# A minibinder for S-adenosylmethionine decarboxylase

How does a small helical protein hold on to a β-sheet where greasy side chains lie among histidines and acids? It has to cover the nonpolar surface without leaving buried polar groups short of partners. That is the problem posed by our target, S-adenosylmethionine decarboxylase from Chloroflexota.

Here is the target: MLVHLMLELYNIDRGILENEPLLRRVLTEYPDRVGMEKVSPVHLYDIETSNPLDAGMSGFVVIAQSHISLHAWPEYGEVDIDICSCKEFSQEDAIAYAKEIFQTDDVESHFVVRATRSLRPDEPDPARLEAALAARRKKATEVR

And here is the starting binder, 63 residues long: AEKIKPEDFFDKILETYRELLPKNPDAVEQFYALLQSFMKGALYEEFIKNYGSKEEAVKKLLS

Folding the sequences together gives this model.
């Protein structure tokens, strides 16, 4: 049984979200914080995009139990963190670490149990993804 | 930070899991799960363009 903790942290200073050493430290330290074994190097890249609102760094590290990933959205003041594991871990500890590093109390968490049938065709709806991104862009503008 | 094209980013994921396949019986399911973590915005659009689907990416992993 594979579980997926999805964290969305908001209201983060742009300087934090553009800080490559800090984002790399997150992927380096999170496995130990959640009691998981890192089995790949940390991968972190600045993703080339034609839409400047989608600019930001994305990265991952493979753990024996699955993975940890992040996507930073400086234009939205947001970071998205996924912790995917077949091993139990403290969600409270994971959230506390993220809030400390990203200096925010504005967090949403989602917990999903994933079936072993993840190999079935199960594609995201493109229209729904575009609507979610449009809503995030609108929300970022309104916060100003 | 090192700049990378979205298609090259997914190639990094693919290469990482190809190295893990002999050592981890769950690597295919874990690869699929990692892909889902990046089905967002420009990454999603470029993924569909280059791979077609998560299932096609799994076929590439196993080929």
């Amino acid at each position: 049984m594979l579980v997926h903790l999805m964290l969305e942290l908001y209201n983060i200073d742009r300087g934090i979200l553009e800080n490559e050493p800090l984002l790399r430290r997150v992927l380096t330290e999170y496995p130990d914080r959640v009691g998981m074994e890192k089995v790949s190097p940390v991968h972190l890249y600045d993703i080339e995009t034609s839409n400047p609102l989608d600019a930001g760094m994305s990265g991952f590290v493979v753990i024996a139990q699955s993975h940890i990933s992040l996507h930073a959205w400086p234009e939205y003041g947001e970071v998205d963190i996924d912790i995917c594991s077949c091993k139990e871990f403290s969600q409270e500890d994971a959230i506390a670490y993220a809030k400390e590093i990203f200096q925010t109390d504005d967090v949403e968490s989602h917990f999903v149990v994933r079936a072993t049938r993840s190999l079935r065709p199960d594609e995201p709806d493109p229209a729904r993804l575009e609507a979610a991104l449009a809503a995030r862009r609108k929300k970022a503008t309104e916060v100003r | 930070a090192e700049k990378i094209k979205p298609e090259d980013f997914f190639d990094k994921i693919l290469e990482t899991y190809r190295e893990l396949l002999p050592k981890n019986p769950d690597a295919v399911e874990q690869f699929y799960a990692l892909l889902q973590s990046f089905m967002k915005g420009a990454l999603y659009e470029e993924f569909i363009k280059n791979y077609g689907s998560k299932e096609e990416a799994v076929k590439k992993l196993l080929s």

Every structure and every effect on binding here is a computer prediction, with nothing measured. We compare each candidate with the running best, and mutations are always in the binder.

## Helices 2 and 3 and the loop between them

We begin with L34K in helix 2 and S53T in a loop. The pair scores below the starting design. L34 lies against the target's F60 and H67, whereas lysine leaves F60 and reaches C84. The binder shifts, and its Q30 loses a hydrogen bond to the backbone of target A64. Trading nonpolar contact for a charge may be the cost, though the nearly detached position 53 changes too.

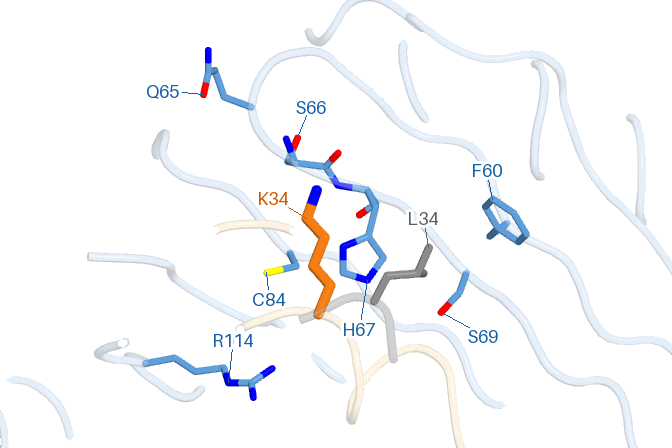
L34K near target F60, H67 and C84, with the old side chain gray, the new one orange and target residues blue. Throughout, dashed lines are the polar contacts of just the one model drawn; the text follows the consensus of the predictions, so the two can differ.

Next come L43I in helix 3 and E55D in helix 4, and predicted affinity is essentially unchanged. Isoleucine gives up leucine's contact with target I47 and only grazes S58 and H71. Aspartate withdraws from target P121 and the like-charged E123. A loss and a relief could be cancelling. We keep the starting design.

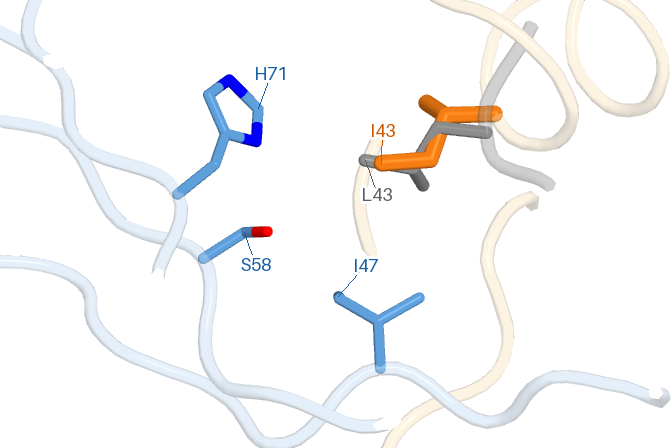
L43I beside target I47, S58 and H71.

Now take L34N with two loop mutations, K40R and A42P. This candidate is predicted to bind more tightly and becomes the running best. N34 leaves target F60, stays against H67 and hydrogen-bonds to R114. K40 has a salt bridge to target D80; arginine's broader charged group bridges E8 and D82, touches H71 and D80, and bonds to the I81 backbone. Proline rests against target D54 and W73, where alanine hardly reaches D54. Any of the three could contribute.

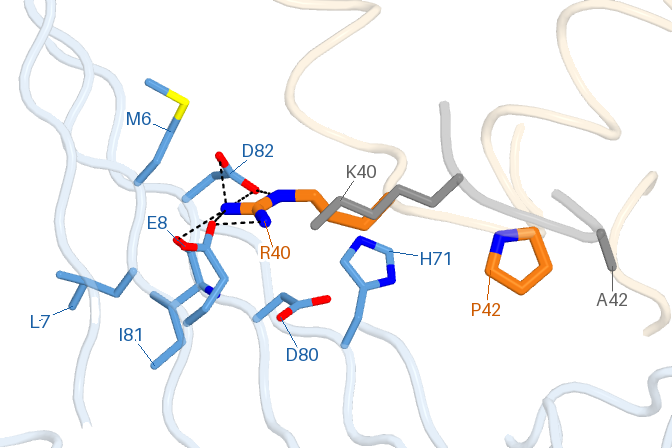
K40R and A42P, with target E8, H71, D80, I81 and D82.

## The N-terminal segment and the central loop

With E2K, in the binder's N-terminal segment, predicted affinity falls. The backbone hydrogen bond to target D46 survives, but the contact with Y45 goes. Farther away, binder A33 and S37 lose backbone hydrogen bonds to target R114 and S69, so the cause need not be local.

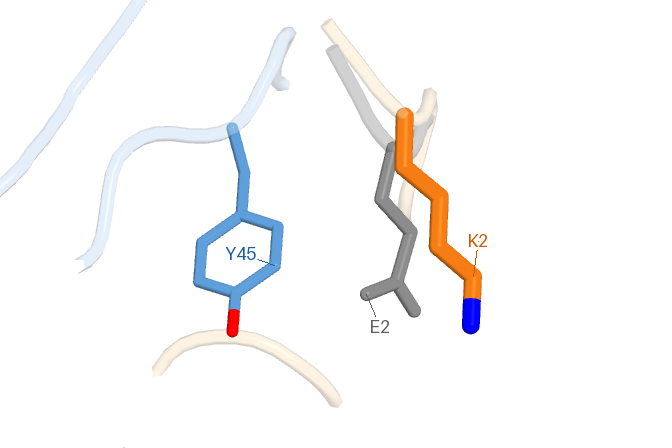
E2K next to target Y45.

We combine K3N in that segment, P6E in helix 1 and R40A in the central loop. The result scores far below the running best. N3 lets go of target D46, E6 loses E48 and T49, and A40 has no lasting contact at all. The binder also moves. Losing arginine's salt bridges is a plausible cause, but it is not isolated.

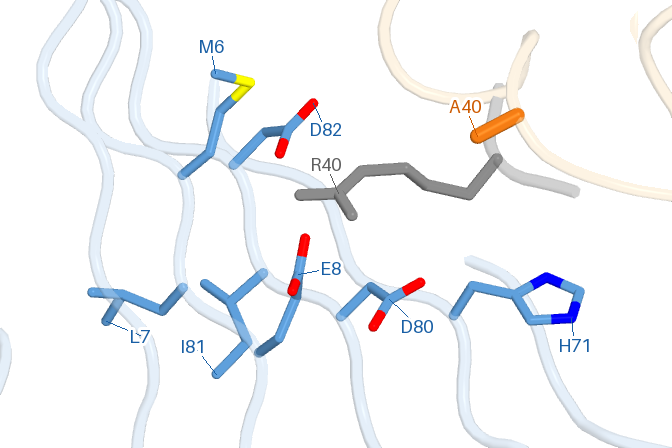
R40A, with target E8, H71, D80 and D82.

## Along helix 2

Q30G is predicted to bind more weakly. Glutamine here lies against Q65 in a target loop; glycine merely brushes that region, and the binder settles differently. Glycine also tends to destabilize helices, which may add to the loss.

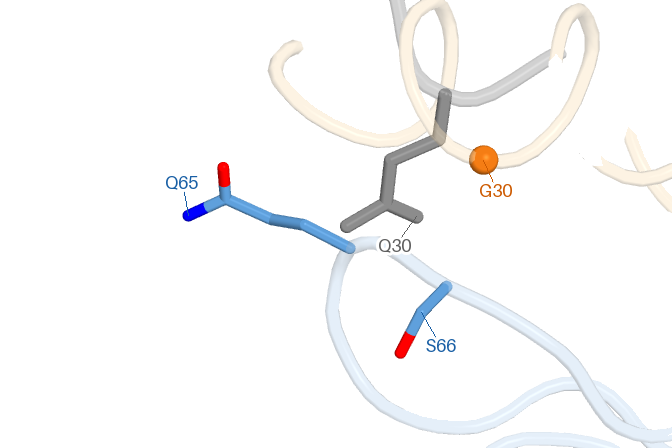
Q30G near target Q65 and S66, with the old binder overlaid on the new pose.

What about E29Y with Q30D? It scores level with the running best, which stays. Tyrosine finds target L129 where glutamate has no partner, and aspartate trades Q65 for hydrogen bonds to S66 and H67. But the binder shifts and its R40 loses the bond to target I81, perhaps offsetting those gains.

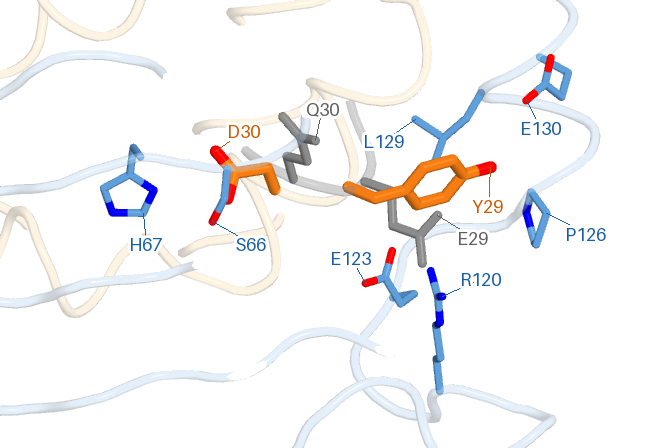
E29Y and Q30D with target S66, H67 and L129, the old binder overlaid on the new pose.

For S37N in helix 2 with Y44N in helix 3, predicted affinity drops sharply. N37 replaces serine's backbone bond to target S69 with hydrogen bonds to H4, H67 and H71, while N44 loses tyrosine's contact with L129. Binder F38 and R40 lose hydrogen bonds too. The larger residue at 37 may disturb its neighbors, or the missing aromatic ring may matter.

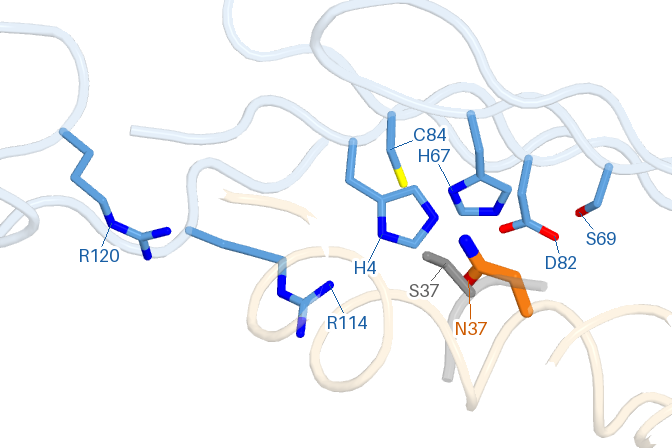
S37N among target H4, H67, S69 and D82.

## Helices 3, 2 and 1 against the sheet

L43F, alone in helix 3, scores above the running best and takes its place. Leucine touches target I47; phenylalanine keeps that contact and extends to S58 and H71. The binder adjusts, bringing its F9 against I47 too. The broad ring probably covers this patch of sheet more completely.

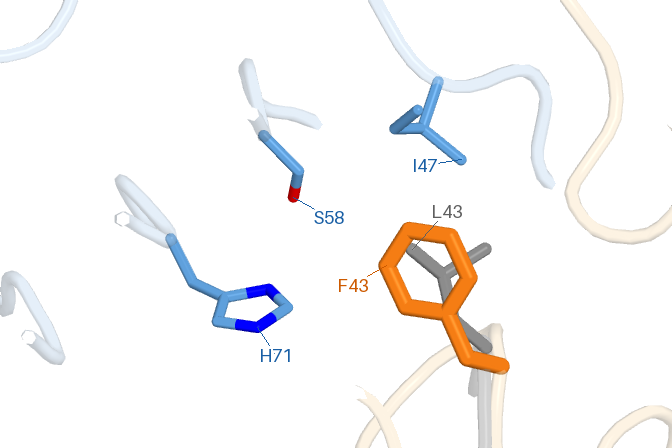
L43F with target I47, S58 and H71, the old binder overlaid on the new pose.

Back in helix 2, Q30H is predicted to bind much more weakly. In the current running best, glutamine hydrogen-bonds to the backbone of target A64. Histidine touches Q65 and S66 but misses that bond, probably because its rigid ring cannot reach as the flexible amide does.

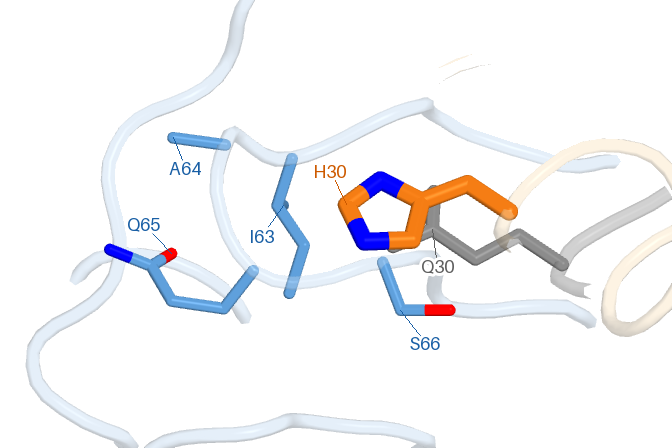
Q30H beside target A64, Q65 and S66.

K12L in helix 1 leaves predicted affinity about where it is. Lysine already lies against target Y45, and leucine adds H43 and F60. Meanwhile binder T16 loses F60, so contact may simply be redistributed. We keep lysine.

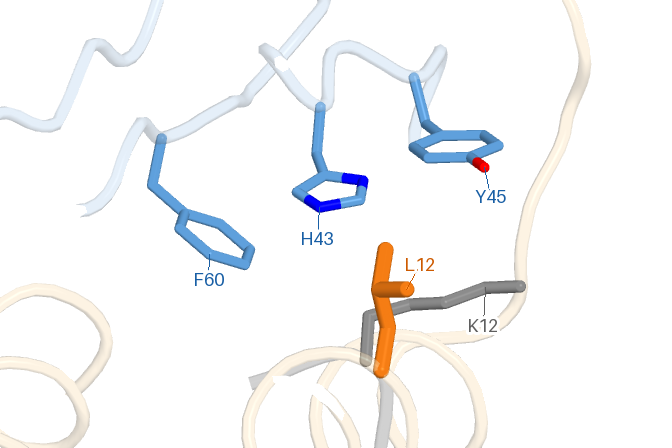
K12L with target H43, Y45 and F60.

## The loop and the N-terminal segment revisited

Pairing E29P in helix 2 with R40A in the loop gives a candidate that scores below the running best. Arginine's salt bridges to target D80 and D82 vanish, along with its contacts to H71 and W73. In a shifted pose, A40 meets target L133 and the previously peripheral position 29 meets L119. Lost charge pairing could explain this, as could proline straining the helix.

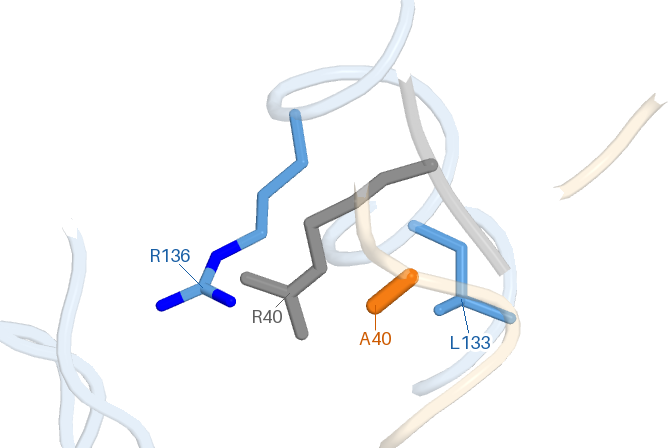
R40A with target L133 and R136, the old binder overlaid on the new pose.

We try E2K again, now with M39Q in the central loop. Predicted affinity rises, and we carry both forward. Lysine keeps glutamate's contacts with target Y45 and D46, and neither residue at 39 steadily touches the target. Binder S37 gains a hydrogen bond to target D82, while binder R40 swaps D82 for E78. The contacts offer no clear explanation. Since E2K alone scores lower on an earlier background, we cannot simply credit lysine.

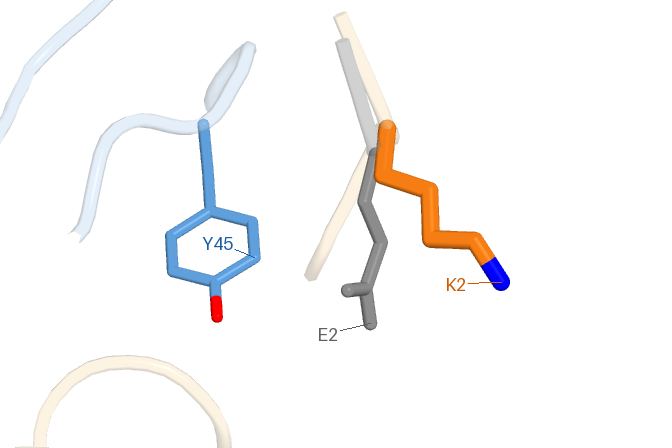
E2K beside target Y45.

At the same position, K2Y makes no appreciable difference to predicted binding, so lysine stays. Tyrosine likewise lies against target Y45 and keeps the backbone bond to D46, which needs no particular side chain.

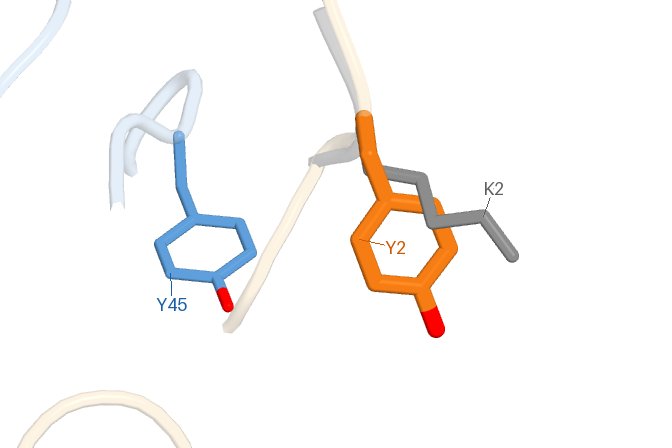
K2Y beside target Y45.

## Helix 3 and the N-terminal end

F43I in helix 3 scores far below the running best. Isoleucine retains target I47 but loses S58 and H71, and binder F38 comes away from target F60 and S69. This suggests that the ring both fills space and supports neighboring contacts.

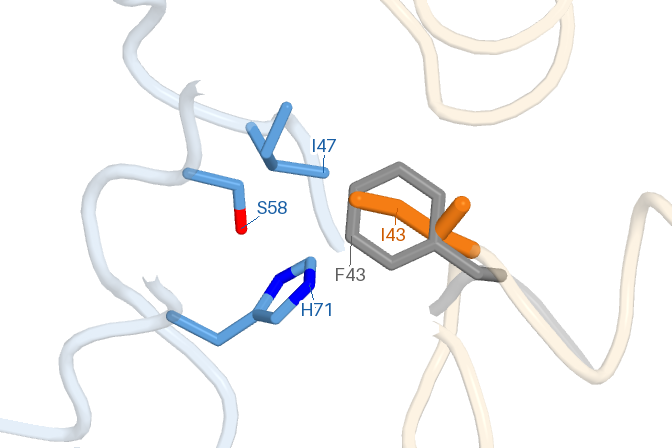
F43I with target I47, S58 and H71.

With A1P and K5A near the N-terminus and Y17E in helix 1, predicted affinity falls steeply. Proline adds contacts with target Y45 and D46 but loses alanine's backbone hydrogen bond to E20. Position 5 hardly touches the target either way. E17 puts a charge where tyrosine lies against nonpolar target V62, and the binder shifts. Positions 1 and 17 are both plausible culprits.

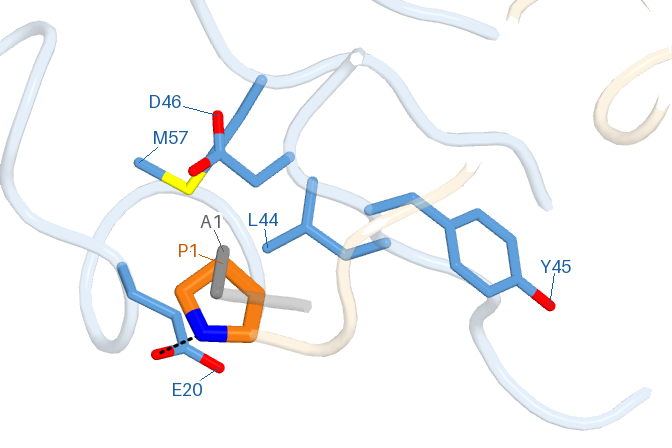
A1P with target E20, Y45, D46 and M57, the old binder overlaid on the new pose.

## What the site asks of a binder

The overall best carries E2K, L34N, M39Q, K40R, A42P and L43F. It scores far above the start, with a confidently predicted interface.

Its sequence is: AKKIKPEDFFDKILETYRELLPKNPDAVEQFYANLQSFQRGPFYEEFIKNYGSKEEAVKKLLS

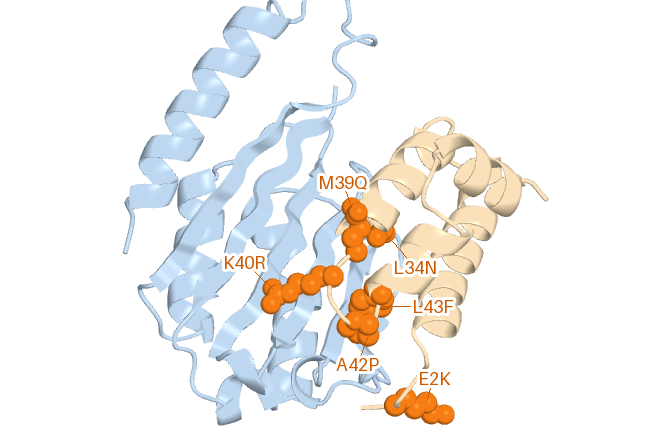
The final complex, target pale blue and binder pale orange, with side chains that differ from the start as orange spheres.

The predictions favor broad nonpolar coverage of the sheet. Binder F9, I13 and F38 cover target F60, while Y17 and L20 cover V62. The clearest preference is an aromatic ring at binder position 43, spanning target I47, S58 and H71; leucine and isoleucine both score lower.

Around this core, the predictions favor well-placed polar partners. Binder Q30 reaches the target's A64 backbone, small S37 bonds to H67 and D82, and R40 pairs with E78 and D80. Binder N34 against target H67 and P42 against W73 arrive with that arginine, so their separate worth is unknown. The binder's N-terminal backbone bonds to target E20, D46 and E48, while position 2 accepts tyrosine and position 12 leucine.

What should we avoid? Glycine or histidine at 30 and isoleucine in place of F43 each lower predicted affinity on their own. Alanine at 40, lysine at 34, asparagine at 37 or 44, proline at 1 and glutamate at 17 are suspect too, though they appear only alongside other mutations.